Ranking nanobody variants against a Raineyella glutaredoxin

The target is a glutaredoxin from Raineyella, possibly one domain of a larger protein. Its site spans strands, helices and loops, mixing hydrophobic patches with charged side chains.

Target sequence: MLGGMTSSKRLAAPDLAVVTIVESEACHVCAEANTVLADLGGEFPLAVERIDARSREGAALLQELRAAMTPLVLLDGAYVSSGRLSRRRLRRLLRARTREAA

Starting nanobody: EVQLVESGGGLVQPGGSLTLSCAASGSISSGRGMAWYRQAPGKKRELVAGILSVNRTYYMDSVKGRFTISRDNAKNSVYLQMNSLRAEDTAVYYCTAKEIDLEIDEIYQYWGQGTLVTVSS

Computed backbone of the complex, before any changes:
């Protein structure tokens, strides 16, 4: 038992953002979003949590947030987008988050 | 606009337990990130526990295994169950929530007024 940390995340430091993506298999828009996340991970400290849209957790999130399309993206638990993820918007939010943490 | 009201603080002996509650009012939806911070006298405010989405939680190392954060979306409420309390857990505990304004791409973080927890024999 690796400390009971099967999917749990460590407590985020002020500079570590947690992005949650609810995604589907064979989803071109999801692949594009993951590219955006990979690129921004090079600019900002990010932890990416991936949830399968068909899982109980993923389905619940999609329904609760009335997300019409995957991917559904959250930043620190707050809704960002459903469908195509904007690189410019997410970068701006990450910069704003850094300012907030100061 | 979101308003947060904490409750459940008080005086408790070491080893005891308390449940903190945070009721959110105003326009808040499920899936919004909520968290508990605490601040002891003369110390910086520190993140204690957070709940990001359905069943996605995180904790500072010193409280892991002793504190549990949970959310009741129907009541717009977040809870912090604190067990095996220690003197060093003495602090004012604050509930927080984040909201993103997608029109201007800004993050707002809302804070409650705090509830005092004192762990003393």
């Amino acid at each position: 038992m690796l400390g009971g940390m099967t999917s749990s995340k460590r407590l985020a430091a002020p500079d570590l953002a947690v992005v949650t993506i609810v995604e589907s298999e064979a989803c071109h828009v999801c692949a594009e979003a993951n590219t955006v996340l990979a690129d921004l991970g090079g600019e900002f400290p990010l932890a990416v949590e991936r949830i399968d849209a068909r899982s109980r957790e993923g389905a619940a999130l999609l329904q609760e947030l009335r997300a019409a399309m995957t991917p559904l993206v959250l930043l620190d638990g707050a809704y960002v987008s459903s469908g195509r993820l904007s690189r410019r918007r997410l970068r701006r939010l990450l910069r704003a988050r850094t300012r907030e943490a100061a | 606009e979101v308003q947060l009201v904490e409750s459940g603080g008080g005086l408790v002996q070491p080893g005891g337990s308390l449940t903190l509650s945070c009721a959110a009012s105003g326009s808040i939806s499920s899936g919004r990130g909520m968290a508990w911070y605490r601040q002891a006298p003369g110390k910086k405010r520190e993140l204690v526990a957070g709940i990001l989405s359905v069943n996605r939680t995180y904790y500072m190392d010193s409280v892991k295994g002793r504190f549990t954060i949970s959310r009741d979306n129907a009541k717009n409420s977040v809870y912090l169950q604190m067990n095996s309390l220690r003197a060093e857990d003495t602090a004012v505990y604050y509930c927080t929530a984040k909201e993103i304004d997608l029109e201007i791409d800004e993050i707002y973080q809302y804070w409650g007024q705090g509830t005092l927890v004192t762990v003393s024999s």

All structures and binding outcomes here are computed, and none has been measured. Numbering runs sequentially along each chain, not by an antibody scheme. Every swap is made in the nanobody, on the best design so far, called the parent.

Problem. Gln109 in CDR3 only grazes target Glu100. Judge the p.Gln109Tyr design: does predicted binding drop?

Solution. Yes, it drops, and the parent stays. No reliable pose emerges, and the faint original contact does not explain the loss.

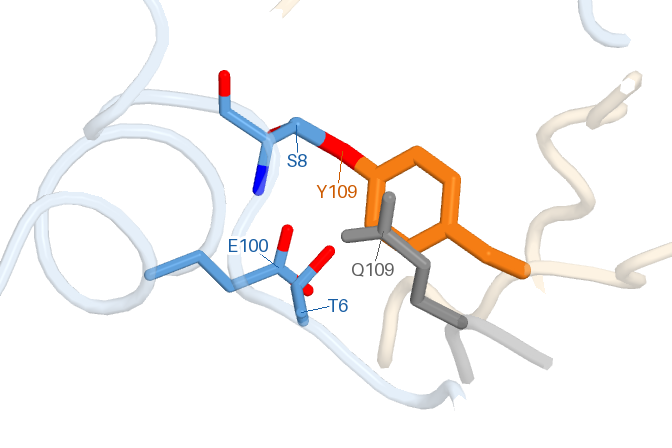
The p.Gln109Tyr swap, old side chain gray and new orange, with target Thr6, Ser8 and Glu100 in blue. Dashes in these pictures mark polar contacts in a single prediction; only those that persist from model to model count as bonds in the text.

Problem. In CDR3, Leu102 rests against target Tyr79, Val80 and Arg89, Asp105 salt-bridges target Arg89 and Arg92, and Glu106 brushes target Leu93 and Arg99. Are p.Leu102Glu, p.Asp105Val and p.Glu106Tyr together likely to harm binding?

Solution. Yes, likely harmful, so none is kept. The pose is uncertain. Putting charge on a hydrophobic patch may contribute, but no swap is isolated.

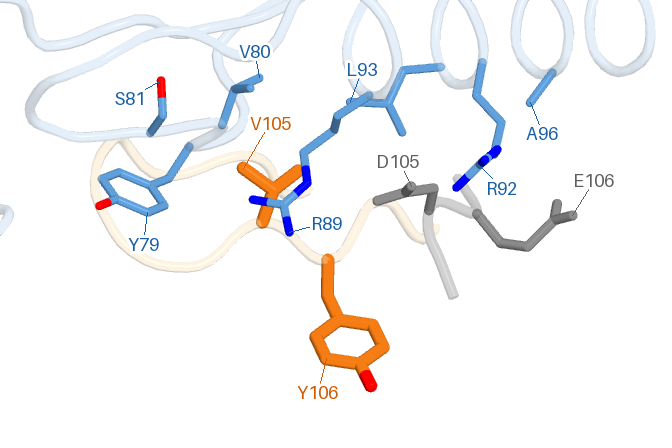
Swaps p.Asp105Val and p.Glu106Tyr on the parent's pose, near target Arg89, Arg92 and Leu93.

Problem. Ile100 in CDR3 nestles among target Leu75, Ala78 and Leu93. Before I order p.Ile100Tyr with p.Asp105Trp and p.Glu106Ser, which replace the same two acids, tell me: does binding suffer?

Solution. Yes, predicted binding suffers, and the parent stays. Two bulky rings might crowd the site, though there is no dependable pose to check.

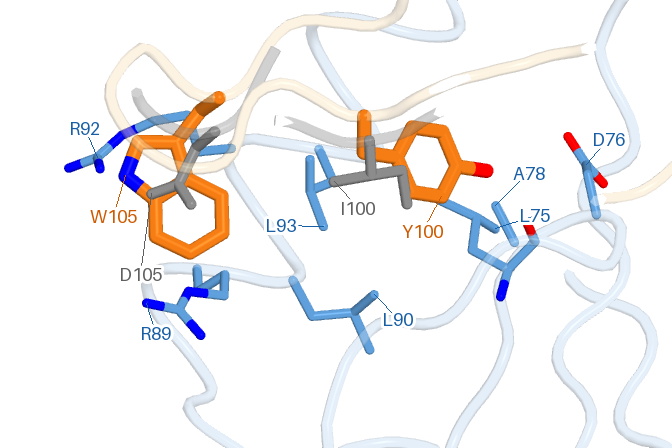
Swaps p.Ile100Tyr and p.Asp105Trp on the parent's pose, near target Leu75, Arg89 and Leu93.

Problem. Tyr59 in CDR2 hardly reaches target Leu11. Judge the p.Tyr59Pro design: does predicted binding drop?

Solution. No, it climbs, making this the parent. Pro59 has no steady partner, but the pose shifts: nanobody Tyr37, Leu52 and Tyr58 gain packing against target Pro14, Thr20 and Val18 respectively. Nanobody Ser53 loosens from target Leu61, and nanobody Arg56 loses its bridge to target Glu57. Proline probably acts indirectly, by restricting the backbone.

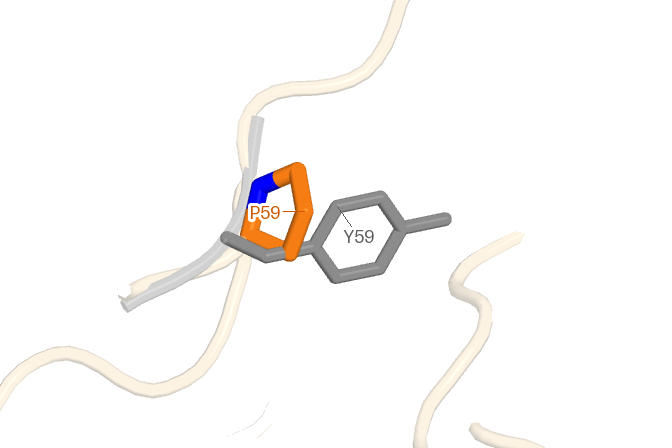
The p.Tyr59Pro swap, with the old nanobody laid onto the new pose.

Problem. Gly31 in CDR1 skims target Leu65, Ala78 and Tyr79. In CDR3, Ile100 occupies its hydrophobic patch and Ile107 leans on target Leu93 and Arg97. Are p.Gly31Leu, p.Ile100Phe and p.Ile107Asp together likely to harm binding?

Solution. Yes, likely very harmful, and all are discarded. No trustworthy pose results. Replacing both isoleucines plausibly spoils the packing around target Leu93.

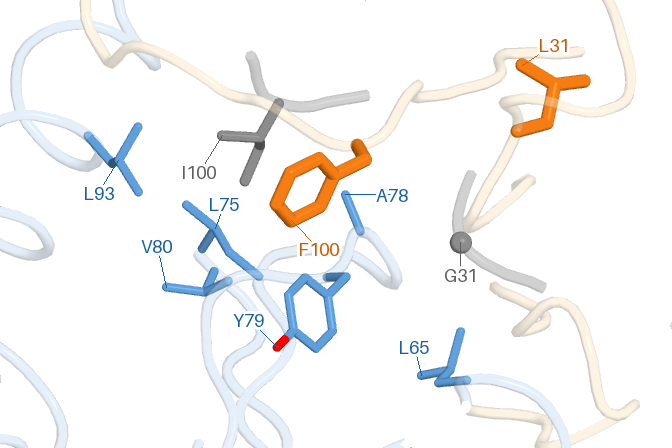
Swaps p.Ile100Phe and p.Gly31Leu on the parent's pose, near target Leu65, Leu75 and Leu93.

Problem. Tyr58 in CDR2 touches target Val18 and hydrogen-bonds to the backbone of target Asp76, while nanobody Asp105 pairs with its two arginines. Before I order p.Tyr58His with p.Asp105Tyr, do they hurt binding?

Solution. No, the prediction is essentially neutral, and the parent stays. His58 keeps target Val18 and hydrogen-bonds to target Glu49. Tyr105 lies along target Arg89, Arg92 and Leu93, hydrogen-bonding to the first. These contacts may offset the lost salt bridges.

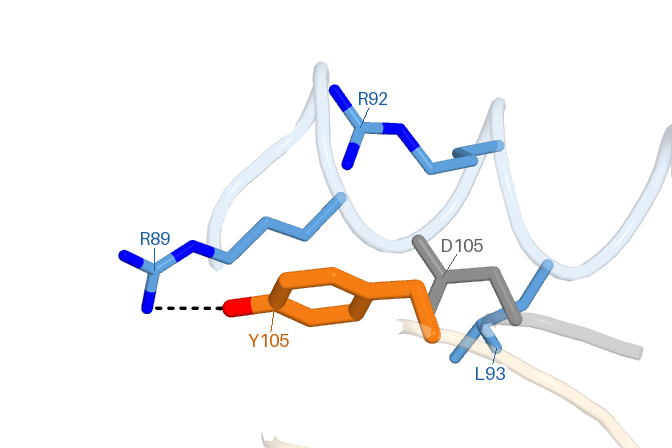
The p.Asp105Tyr swap beside target Arg89, Arg92 and Leu93.

Problem. Nanobody Ile100 still contacts target Leu75, Ala78 and Leu93. Judge p.Ile100Asp alone: does predicted binding drop?

Solution. Yes, steeply, and the swap is rejected. The pose is unresolved, but a carboxylate here would presumably shed water without finding a compensating partner among these nonpolar side chains.

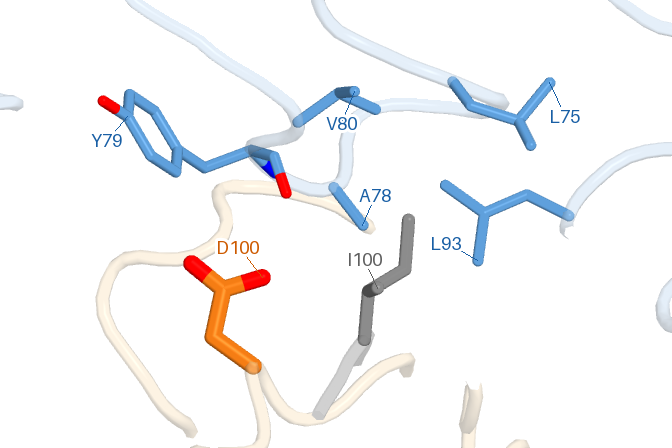
The p.Ile100Asp swap on the parent's pose, among target Leu75, Ala78 and Leu93.

Problem. In CDR2, Ser53 grazes target Leu61 and Glu64, and Arg56 bridges to target Glu49 and touches target Ile51. Are p.Ser53Arg and p.Arg56Lys, combined with p.Ile100Asp, likely to harm binding?

Solution. Yes, likely very harmful, with no reliable pose, so the parent stays. Since p.Ile100Asp alone causes a large predicted loss, this says little about its companions.

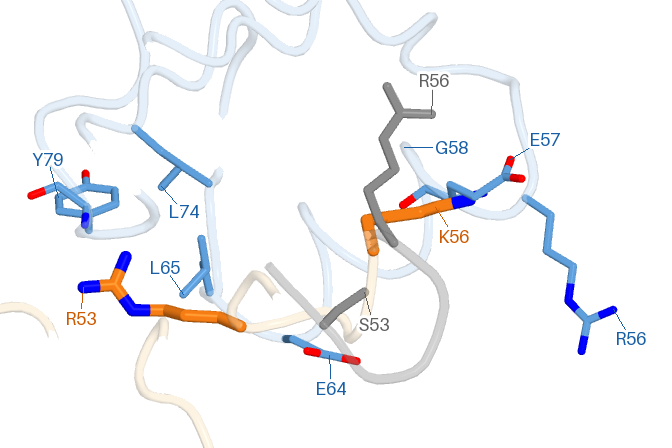
Swaps p.Arg56Lys and p.Ser53Arg on the parent's pose, near target Glu57, Glu64 and Leu65.

Problem. Nanobody Ser53 remains in faint contact with target Leu61 and Glu64. Before I put p.Ser53Pro on the order sheet, does it hurt binding?

Solution. No, it is predicted to help, and it is carried forward. Pro53 settles against target Leu61, Leu65 and Leu74, where its nonpolar ring probably suits better than a hydroxyl. As the pose shifts, nanobody Val54 meets target Glu64 and nanobody Arg56 regains target Glu57, although two framework residues lose their packing.

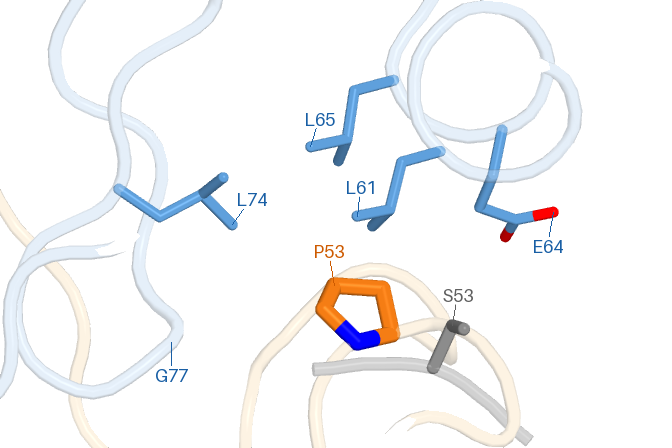
The p.Ser53Pro swap with target Leu61, Leu65 and Leu74.

Problem. Gly33 in CDR1 lightly touches target Gly77. Judge the p.Gly33Pro design: does predicted binding drop?

Solution. Yes, it drops, so glycine stays. Pro33 presses against target Gly77 and Ala78, but nanobody Pro53, Arg56 and Lys98 lose packing with target Leu74, Ile51 and Asp76 respectively. The ring may nudge the neighbouring loops out of place.

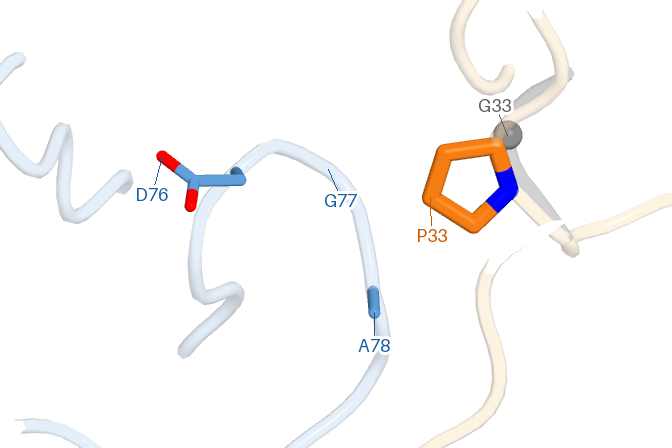
The p.Gly33Pro swap near target Asp76, Gly77 and Ala78, with the old nanobody laid onto the new pose.

Problem. Leu52 in CDR2 sits against target Thr20 and Leu61. Is p.Leu52Arg likely to harm binding?

Solution. Yes, likely harmful, so leucine stays. Arg52 instead touches target Val18 and salt-bridges target Glu49, which apparently does not repay the loss of leucine's fit.

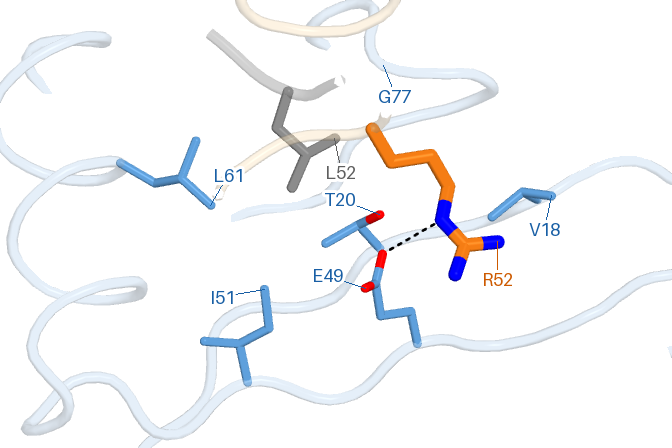
The p.Leu52Arg swap with target Val18, Thr20, Glu49 and Leu61.

Problem. Nanobody Leu52 has the same partners, and nanobody Arg56 bridges target Glu49 and Glu57 while touching target Ile51. Before I order p.Leu52Phe with p.Arg56Lys, do they hurt binding?

Solution. Yes, predicted binding suffers badly, and neither is kept. Lys56 preserves arginine's contacts. Phe52 meets target Thr20 and Gly77, while nanobody Pro53 loses target Leu61 and Leu74. The larger ring may be responsible, though it is not tested alone.

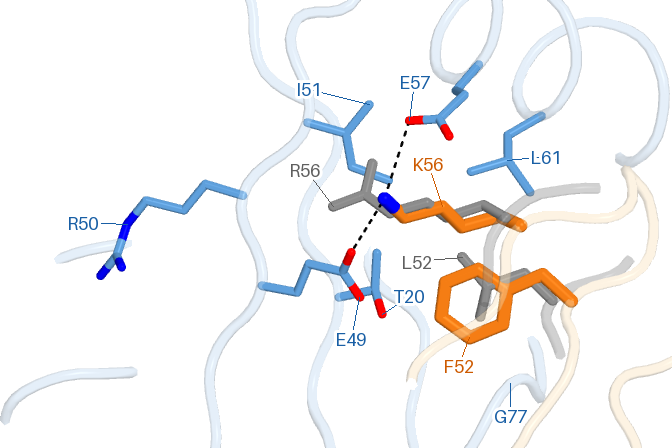
Swaps p.Arg56Lys and p.Leu52Phe with target Thr20, Glu49, Glu57 and Leu61.

Problem. Arg32 in CDR1 skims target Gly77, and nanobody Asp105 bridges target Arg89 and Arg92. Judge p.Arg32Phe with p.Asp105Gly: does predicted binding drop?

Solution. No, it holds steady, and the parent stays. Both new residues make only marginal contact, suggesting that those salt bridges are dispensable here.

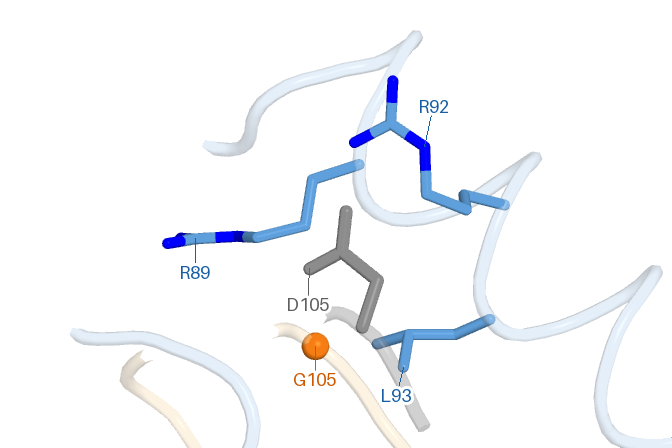
The p.Asp105Gly swap beside target Arg89, Arg92 and Leu93.

Problem. Nanobody Arg56 bridges target Glu49 and Glu57, and nanobody Glu106 bridges target Arg99. Are p.Arg56Ile and p.Glu106Asp together likely to harm binding?

Solution. No, likely beneficial, and both enter the parent. Those bridges vanish, but Ile56 retains packing against target Ile51 and Glu57, while Asp106 hardly makes contact. Nanobody Tyr37, Lys44 and Tyr110 pick up target Pro14, Asp15 and Lys9 respectively. Compact packing and the shifted pose may explain the gain, which belongs to the pair.

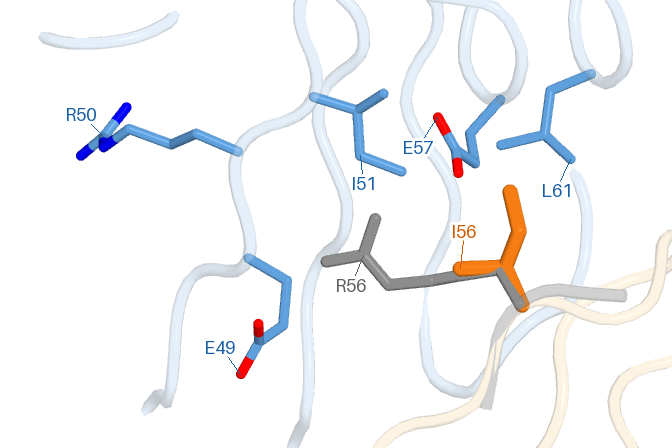
The p.Arg56Ile swap with target Glu49, Ile51 and Glu57.

Problem. Nanobody Ile56 contacts target Ile51 and Glu57, Tyr58 covers target Val18, and Asp106 grazes target Leu93 and Ala96. Before I order p.Ile56Tyr, p.Tyr58Ser and p.Asp106Glu together, do they hurt binding?

Solution. Yes, predicted binding suffers, and the parent stays. Tyr56 keeps the same partners, Ser58 hydrogen-bonds to target Glu49, and Glu106 bridges target Arg99. Lost packing against target Val18, and between nanobody Trp111 and target Pro14, may outweigh those polar gains.

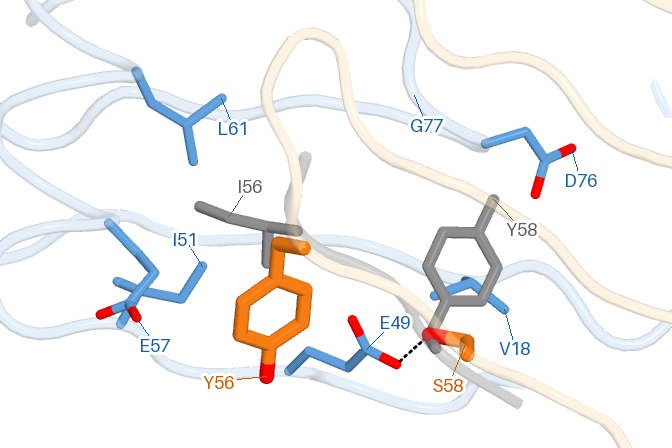
Swaps p.Ile56Tyr and p.Tyr58Ser with target Val18, Glu49 and Ile51.

Problem. Met34 in CDR1 brushes target Asp76. In CDR3, Lys98 bridges that aspartate but lies near the positive target Arg97, and Asp106 is scarcely engaged. Judge p.Met34Leu, p.Lys98Val and p.Asp106Glu together: does predicted binding drop?

Solution. No, it climbs, and all three are kept. Leu34 stays marginal, Val98 rests against target Asp76, and Glu106 bridges target Arg10 and Arg99. Nanobody Ile107 gains target Leu75 and Leu93. Relieved repulsion and the new contacts may both contribute, but their shares are unknown.

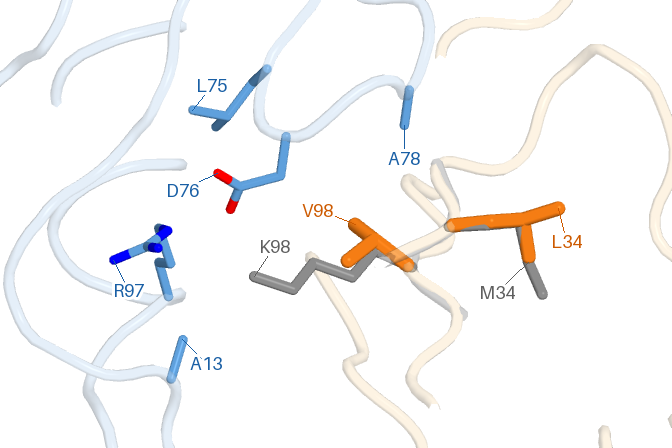
Swaps p.Lys98Val and p.Met34Leu with target Leu75, Asp76 and Arg97.

Problem. Nanobody Gly31 skims target Ala78 and Tyr79, and nanobody Gln109 rests on target Ala13. Are p.Gly31Asn and p.Gln109Arg together likely to harm binding?

Solution. No, likely neutral, so the parent stays. Asn31 remains peripheral. Arg109 bridges target Asp76 but approaches target Arg97, so attraction and repulsion may cancel.

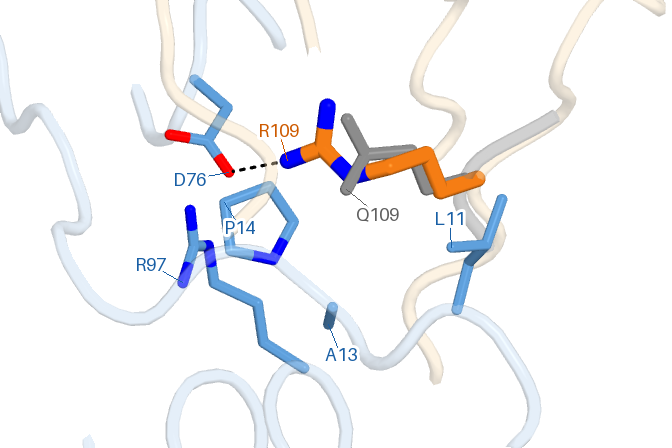
The p.Gln109Arg swap with target Ala13, Asp76 and Arg97.

The best design carries p.Met34Leu, p.Ser53Pro, p.Arg56Ile, p.Tyr59Pro and p.Lys98Val, with position 106 back at glutamate. It has a confidently modelled interface and is predicted to bind far better than the start.

Final nanobody: EVQLVESGGGLVQPGGSLTLSCAASGSISSGRGLAWYRQAPGKKRELVAGILPVNITYPMDSVKGRFTISRDNAKNSVYLQMNSLRAEDTAVYYCTAVEIDLEIDEIYQYWGQGTLVTVSS

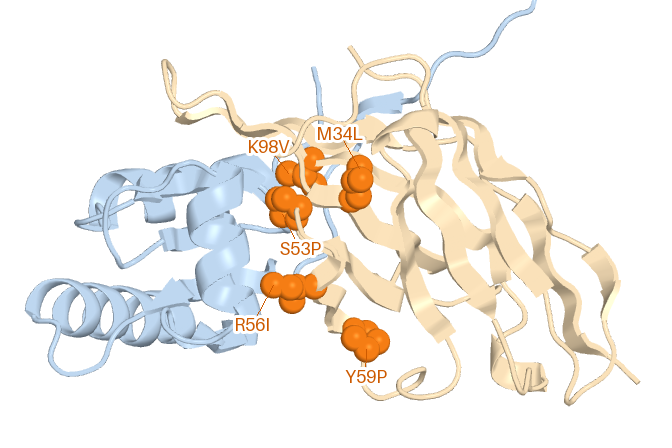
The final complex, target pale blue and nanobody pale orange, with side chains that differ from the start as orange spheres.

The predictions favor a nanobody that covers two hydrophobic areas with moderately sized nonpolar side chains. In CDR3, Ile100, Leu102 and Ile107 cover the area around target Leu75, Val80 and Leu93. In CDR2, Leu52, Pro53 and Ile56 surround target Leu61, with a ring at 58 over target Val18 and Pro59 apparently shaping the backbone. Nanobody Val98 near target Asp76 and Glu106 between target Arg10 and Arg99 are favored as part of a combination, while position 105 tolerates tyrosine or glycine in the pairs tried.

The predictions argue against aspartate at nanobody position 100, arginine at 52, proline at 33 and tyrosine at 109, and less directly against aromatic rings at 52 or 100 and acids at 102 or 107. Overall, they favor preserving snug packing over adding salt bridges.